Target, a DUF6922 domain-containing protein: MKTNHTIQDLSPHLFWDVDFATLSFEKSKDQIIYKVLEFGLMKDWNIIKDVYGLETIKNISLELRSLDVVTLAFLSNLFQIDKSNFRCYKLRQSNPSFWNY

Starting nanobody: EVQLLESGGGEVQPGGSLRLSCAASGFTVSSSILSWYRQAPGKQREWVSTITSSGRTGYAESVKGRFTISRDNAKNTLYLQMSSLRAEDTAVYYCAKHVPIDGDPPYEYERYWGQGTLVTVKP

Here is the predicted structure of the unmutated complex.
């Protein structure tokens, strides 16, 4: 399906650590999904759903090293996947310092 | 060492205003990615607002238009100006610093938390 979204449609606060001109939906997929999941507005979420589809978002989210507990709960409920299957959850359980610092 | 100390919480009437402060030490707020989060009793901690190193800001939909994140580089302090407060804004408010996780991918971040400051909006 053809999309008409451009990178400039995403909220500018998401990409503080990269030159905006170097981003592309195809080459920067993992980074864009991560930033939107953690820092994005509803409009940003709708964009990545349209561009990538839920299956791609799910597969990438499972492998992220860190997600806020609210984000994790949202994804767990949305995808019907227990939180224990997420890499970020497993890392948090094996390293309790993430819980306090 | 990174340290964050929140202050400015207290009791306020609905519709009122309050300004939270987060004094930073061990790093410079002007070059940091900083956020406010909050945790209401019995609920999970939730994102409120972020200010990036370049000064760009983002807000959760529930607070957009009512809360303003800002920083004072001379005082090395992060602020959250809250207005039009509602009972559902009652929570412990935390400031957080986002620090890159070592290794690949280089764009994932961990959070370092302050101790929190309580905001109570009377019913």
């Amino acid at each position: 399906m053809k999309t008409n979204h451009t990178i400039q449609d995403l909220s500018p606060h998401l990409f503080w650590d990269v030159d905006f001109a170097t981003l592309s939906f195809e080459k920067s997929k993992d980074q864009i999904i991560y930033k939107v999941l953690e820092f994005g507005l509803m409009k940003d979420w709708n964009i990545i759903k349209d561009v990538y589809g839920l299956e791609t978002i799910k597969n990438i989210s499972l492998e992220l090293r860190s997600l806020d507990v609210v984000t994790l709960a949202f994804l767990s409920n949305l995808f019907q996947i227990d939180k224990s299957n997420f890499r970020c959850y497993k890392l948090r359980q094996s390293n309790p310092s993430f819980w306090n610092y | 060492e990174v340290q964050l100390l929140e202050s400015g919480g207290g009791e306020v009437q609905p519709g009122g205003s309050l300004r939270l402060s987060c004094a930073a030490s061990g790093f410079t707020v002007s070059s940091s990615i900083l956020s406010w989060y909050r945790q209401a009793p019995g609920k999970q901690r939730e994102w409120v607002s972020t200010i990036t190193s370049s000064g760009r800001t983002g807000y959760a939909e529930s607070v957009k238009g009512r809360f303003t994140i800002s920083r004072d580089n001379a005082k090395n302090t992060l602020y959250l100006q809250m207005s039009s407060l509602r009972a559902e804004d009652t929570a412990v408010y935390y400031c957080a610093k986002h620090v890159p996780i070592d290794g690949d991918p280089p764009y994932e971040y961990e959070r370092y938390w302050g101790q929190g400051t309580l905001v109570t909006v009377k019913p």

The target site combined aromatic residues, including His13, Trp16, Tyr34 and Phe39, with charged ones such as Asp17, Glu38 and Arg65. Numbering is sequential along each chain and follows no antibody scheme. All structures and outcomes here were computed rather than measured.

## Round 1: position 98

Applied to the starting nanobody, histidine 98 to tyrosine was predicted to favor binding. The start had no reliable pose, whereas Tyr98 in CDR3 rested against target Trp16 and Phe39. The larger, less polar ring probably suited this aromatic pair. The variant became the parent sequence, the base for further edits.

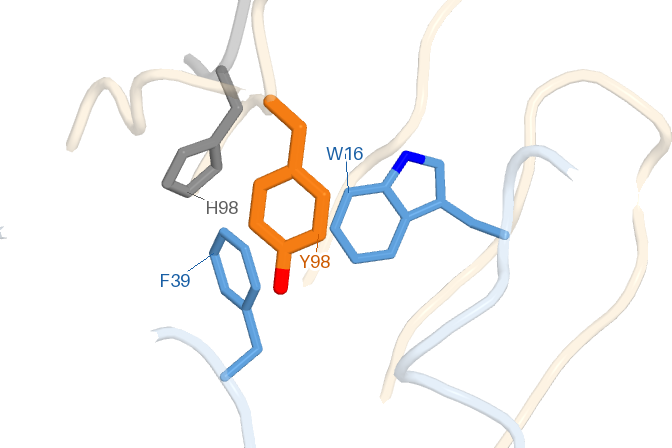
Histidine 98 to tyrosine beside target Trp16 and Phe39, with the old side chain gray, the new one orange and target residues blue. Throughout, dashed lines are the polar contacts of just the one model drawn; the text follows the consensus of the predictions, so the two can differ.

## Round 2: positions 103, 107 and 108

The variant with glycine 103 to aspartate, tyrosine 107 to arginine and glutamate 108 to phenylalanine lost predicted affinity and was dropped. In CDR3, Gly103 had grazed target Arg65, Tyr107 had lain against target Asp30, Gln31 and Tyr34, and Glu108 had formed a salt bridge with Arg65. No dependable pose remained. Losing that charge pair may have mattered, but the edits were not separated.

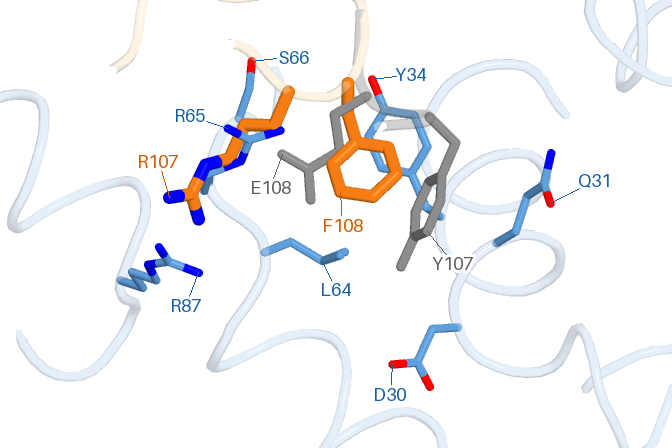
Arg107 and Phe108 overlaid on the parent pose, near target Tyr34 and Arg65.

## Round 3: positions 98, 105 and 108

For tyrosine 98 to glutamate, proline 105 to serine and glutamate 108 to tyrosine, the direction of predicted binding was sharply downward. The discarded variant, which could not be placed reliably, lacked both the ring at 98 and the acid at 108. It also lost a CDR3 proline whose backbone had hydrogen-bonded to target Arg65.

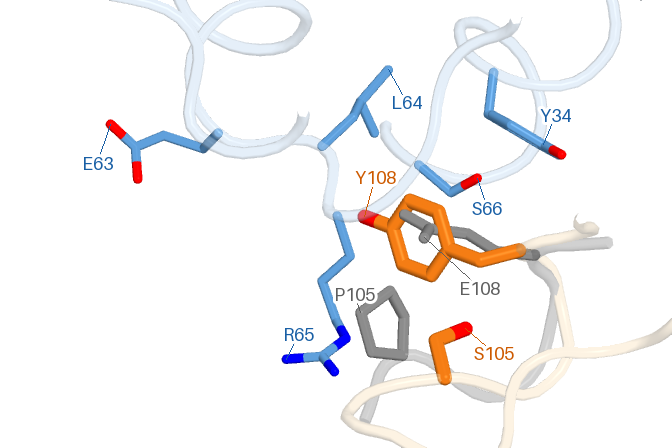
The edits to Ser105 and Tyr108, near target Tyr34, Arg65 and Ser66.

## Round 4: position 33

Isoleucine 33 to tryptophan was a predicted setback and was not kept. Ile33 in CDR1 had touched target Trp16, and the pose became uncertain with the bulky indole, perhaps through crowding.

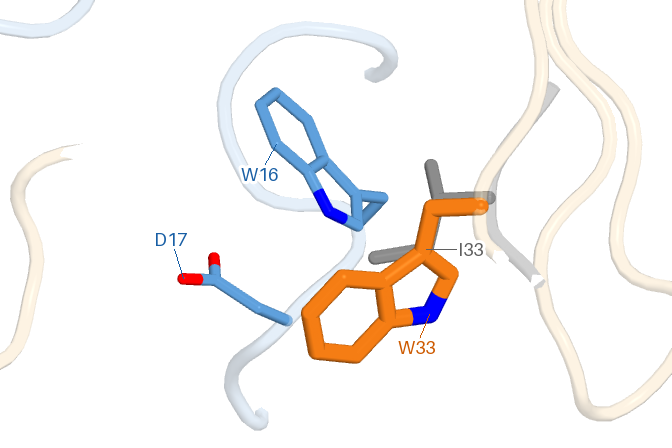
Isoleucine 33 to tryptophan, with target Trp16 and Asp17.

## Round 5: position 52

The expected effect of threonine 52 to tryptophan was stronger binding. Thr52 in CDR2 had reached only target Trp16, while Trp52 also met target His13. Its broad ring plausibly covered more of this aromatic patch, and it joined the parent sequence.

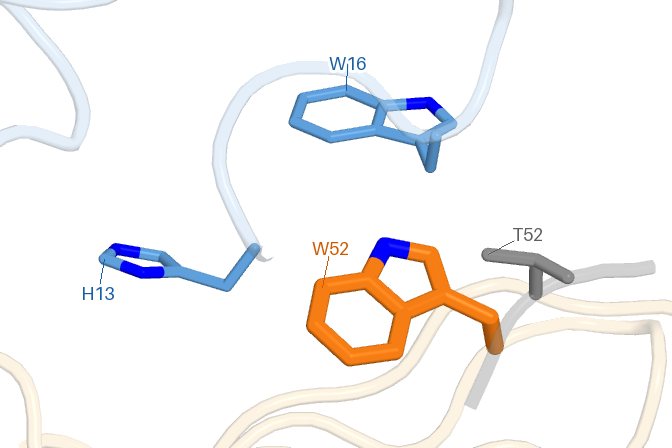
Threonine 52 to tryptophan, with target His13 and Trp16.

## Round 6: positions 98, 108 and 110

Applied together, tyrosine 98 to histidine, glutamate 108 to arginine and glutamate 110 to lysine strongly disfavored modelled binding and were rejected. No clear pose emerged. Glu110 in CDR3 had only brushed target Ser66, so likelier causes were losing Tyr98 and placing a positive charge at 108, beside target Arg65.

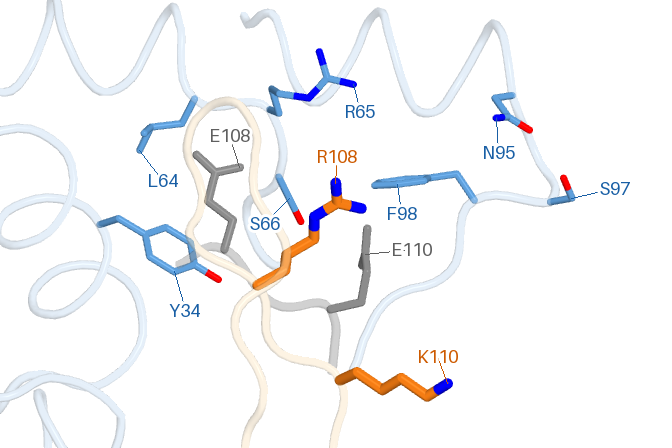
The edits to Arg108 and Lys110, near target Arg65, Ser66 and Phe98.

## Round 7: position 107

The tyrosine 107 to valine variant was predicted to lose affinity, so tyrosine stayed. Valine still met target Asp30 and Gln31 but lost Tyr34 and the hydrogen bond to the Gln31 backbone, consistent with its short reach and lack of a hydroxyl. Elsewhere, binder Glu108 gained contacts, while Trp47, Tyr98 and Pro105 lost theirs with target His13, Trp16 and Arg65, respectively.

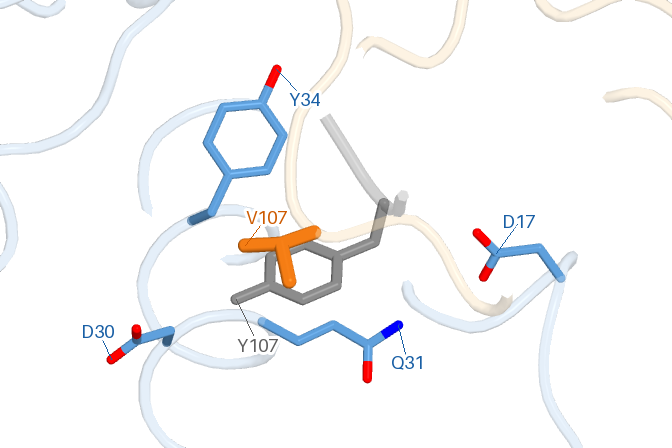
Tyrosine 107 to valine, with target Asp30, Gln31 and Tyr34.

## Round 8: position 103

Glycine 103 to tryptophan sent predicted binding steeply downward and was dropped. Glycine's faint contact with target Arg65 did not explain why the pose became unreliable. The loop may have had no room for an indole.

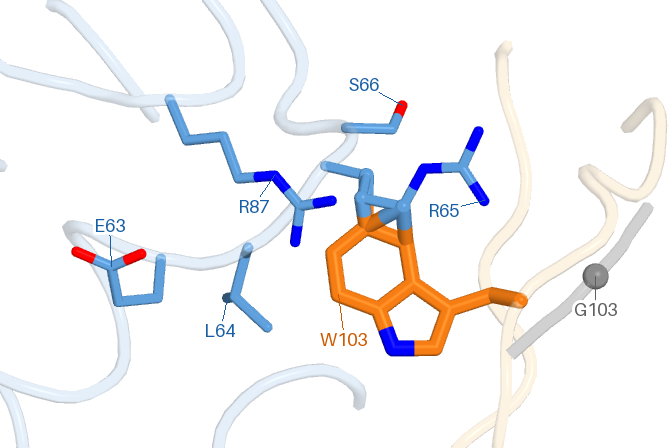
Glycine 103 to tryptophan, with target Glu63, Arg65 and Arg87.

## Round 9: position 109

Tyrosine 109 to asparagine was a large predicted setback, leaving the parent sequence unchanged. Tyr109 in CDR3 had both packed against and hydrogen-bonded to target Trp16 and Asp17. Asparagine, which gave no trustworthy pose, was probably too short to do both jobs.

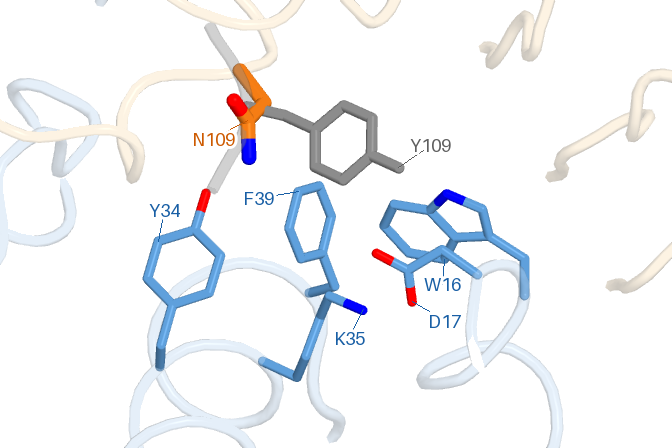
Tyrosine 109 to asparagine on the parent pose, with target Trp16, Asp17 and Tyr34.

## Round 10: position 58

The computed effect of glycine 58 to tyrosine was much stronger binding, and the edit was kept. Gly58 in CDR2 had made no lasting contact, whereas Tyr58 lay against target Pro12 and His13. Aromatic rings pack well on proline, which may explain the gain. Binder Trp52 also reached target Phe15 and binder Glu108 reached target Leu64, although Tyr107 lost its hydrogen bond to the target.

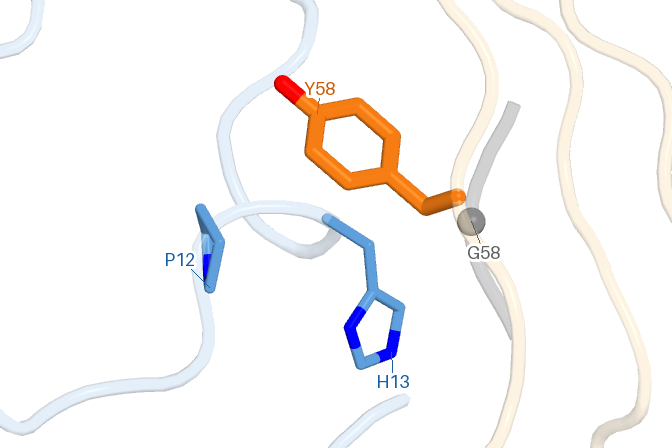
Glycine 58 to tyrosine, with target Pro12 and His13.

## Round 11: positions 33, 107 and 112

Applied to the parent sequence, isoleucine 33 to leucine, tyrosine 107 to lysine and tyrosine 112 to phenylalanine heavily disfavored predicted binding. The pose was unresolved and none was kept. Tyr112 in CDR3 had no stable target contact, so suspicion fell more on altered packing at 33 and the missing ring at 107.

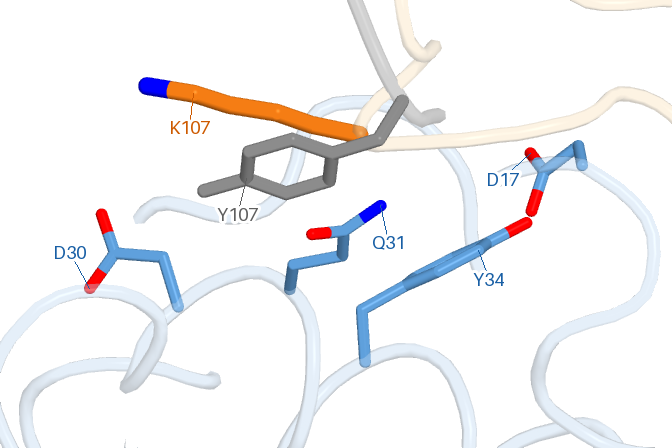
Tyrosine 107 to lysine, with target Asp30, Gln31 and Tyr34.

## Round 12: position 98

The tyrosine 98 to aspartate variant lost much of its predicted affinity and was set aside. It had no reliable pose, presumably because a short, charged group could not replace a ring against target Trp16 and Phe39.

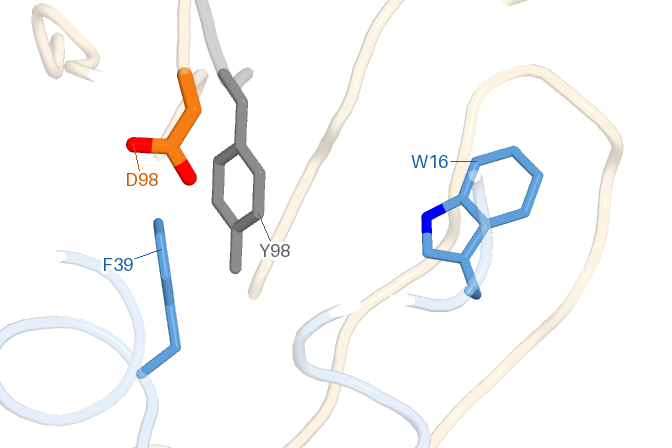
Tyrosine 98 to aspartate, with target Trp16 and Phe39.

## Round 13: position 98

With tyrosine 98 to arginine, modelled binding moved far downward, and tyrosine was retained. Arginine can stack on aromatic rings, yet it gave no convincing pose. Target Trp16 and Phe39 seemed to prefer a neutral ring to either charge.

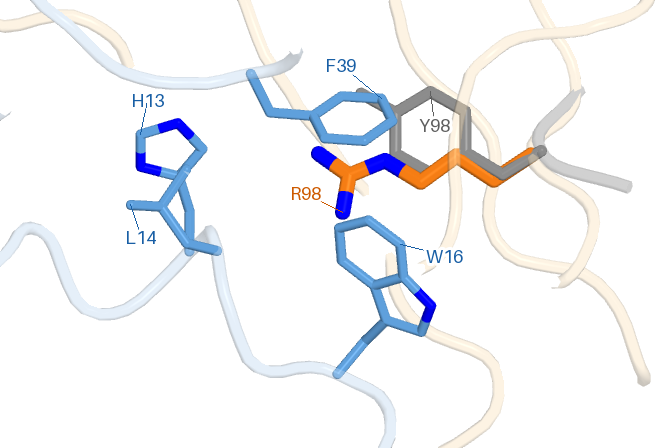
Tyrosine 98 to arginine on the parent pose, with target Trp16 and Phe39.

## Round 14: positions 101, 107 and 108

Isoleucine 101 to aspartate, tyrosine 107 to arginine and glutamate 108 to aspartate were together a major predicted setback and were discarded. Ile101 in CDR3 had leaned on target Arg65 and Ser66. Losing that packing, removing the ring at 107 or shortening the acid at 108 could each have left the pose uncertain.

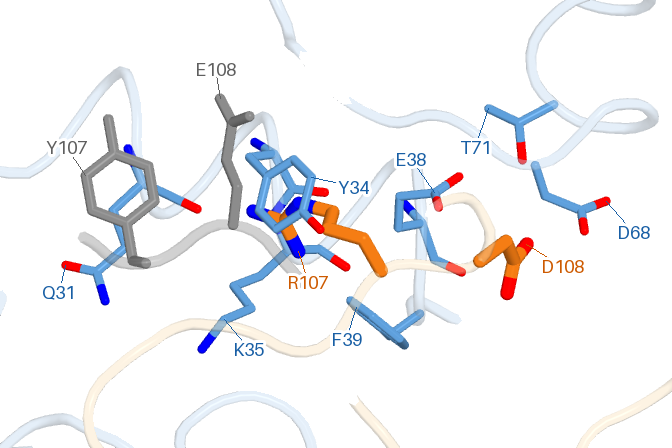
Arg107 and Asp108 overlaid on the parent pose, near target Gln31, Tyr34 and Glu38.

## Round 15: positions 58, 107 and 108

The expected effect of tyrosine 58 to arginine, tyrosine 107 to histidine and glutamate 108 to methionine was far weaker binding, so the parent sequence stood. The edits replaced the tyrosines lying on target Pro12 and Tyr34 and removed the acid paired with target Arg65. No firm pose remained, and no single edit could be blamed.

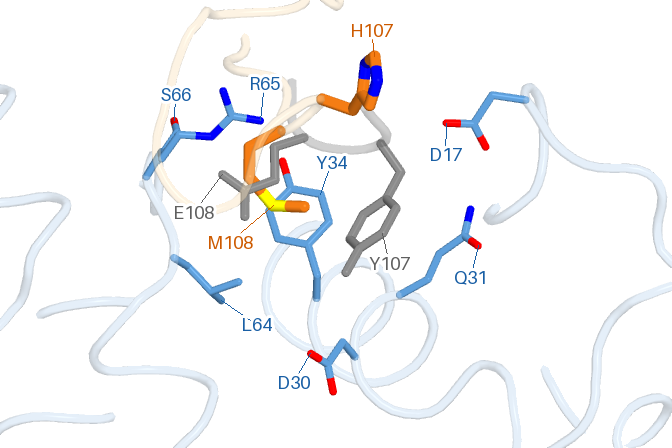
His107 and Met108 overlaid on the parent pose, near target Tyr34 and Arg65.

## Round 16: position 98

Applied alone, tyrosine 98 to histidine strongly disfavored predicted binding and was rejected. Even with binder Trp52 and Tyr58 present, the original residue gave no dependable pose. The interface apparently still relied on tyrosine against target Trp16 and Phe39.

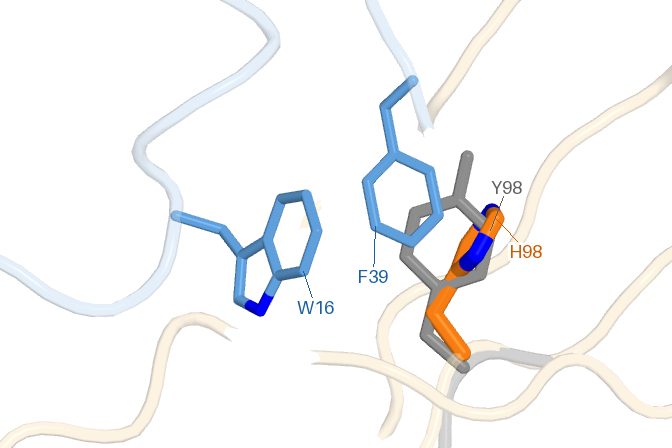
Tyrosine 98 to histidine on the parent pose, with target Trp16 and Phe39.

## Round 17: positions 33, 103 and 110

The variant with isoleucine 33 to valine, glycine 103 to aspartate and glutamate 110 to lysine gained predicted affinity and was adopted. Val33 kept the contact with target Trp16, and Asp103 made no persistent contact. Glu110 had by now been hydrogen-bonding to target Ser66, whereas Lys110 bonded to the backbone of target Phe98 and lay against target Tyr101, plausibly helped by its long chain and terminal amine.

Elsewhere, binder Ile101 reached target Trp99, and binder Tyr107 exchanged target Asp30 for Asp17. Binder Asp102 gained a salt bridge with target Arg65, while it and Pro105 lost backbone hydrogen bonds to that residue. No edit could be credited alone, but the result suggested that Asp103 and Lys110 had not driven the losses in rounds 2 and 6.

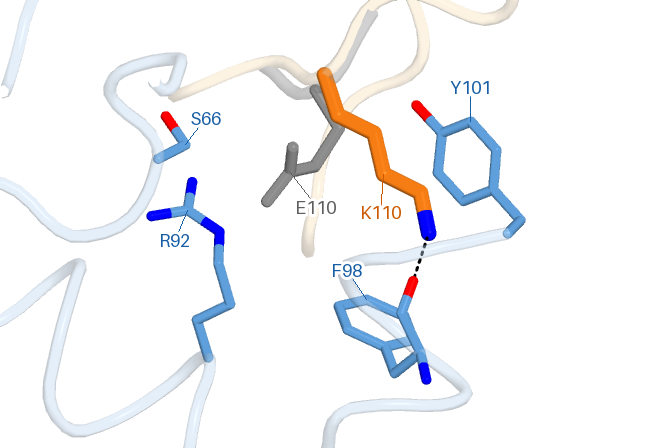
Glutamate 110 to lysine, with target Ser66, Phe98 and Tyr101.

## The resulting design

The round 17 variant was the best overall, with far better predicted binding than the start and a confidently modelled interface.

Final nanobody: EVQLLESGGGEVQPGGSLRLSCAASGFTVSSSVLSWYRQAPGKQREWVSTIWSSGRTYYAESVKGRFTISRDNAKNTLYLQMSSLRAEDTAVYYCAKYVPIDDDPPYEYKRYWGQGTLVTVKP

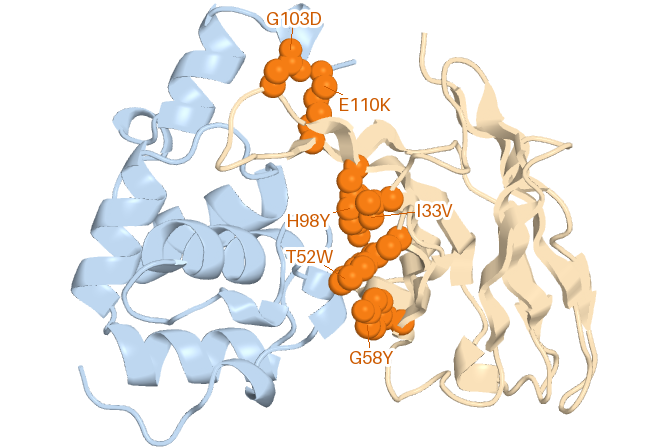
The final complex, with the target pale blue, the binder pale orange and side chains that differ from the start as orange spheres.

The predictions favored aromatic binder residues around the target's own rings: Tyr98 against Trp16 and Phe39, Trp52 across His13, Phe15 and Trp16, Tyr58 on Pro12 and His13, and Tyr109 at Trp16 and Asp17. They also preferred tyrosine to valine at 107, and a modest branched side chain, valine or isoleucine, at 33.

The favored design matched charges too. Binder Glu108 and Asp102 paired with target Arg65, binder Arg111 paired with target Glu38 and Asp68, and binder Lys110 reached the target's C-terminal segment, although none of these was tested alone. The predictions argued against histidine or a charge at 98, tryptophan at 33 or 103, and small replacements for the tyrosines at 107 and 109. Every combination that replaced Glu108 also fared worse.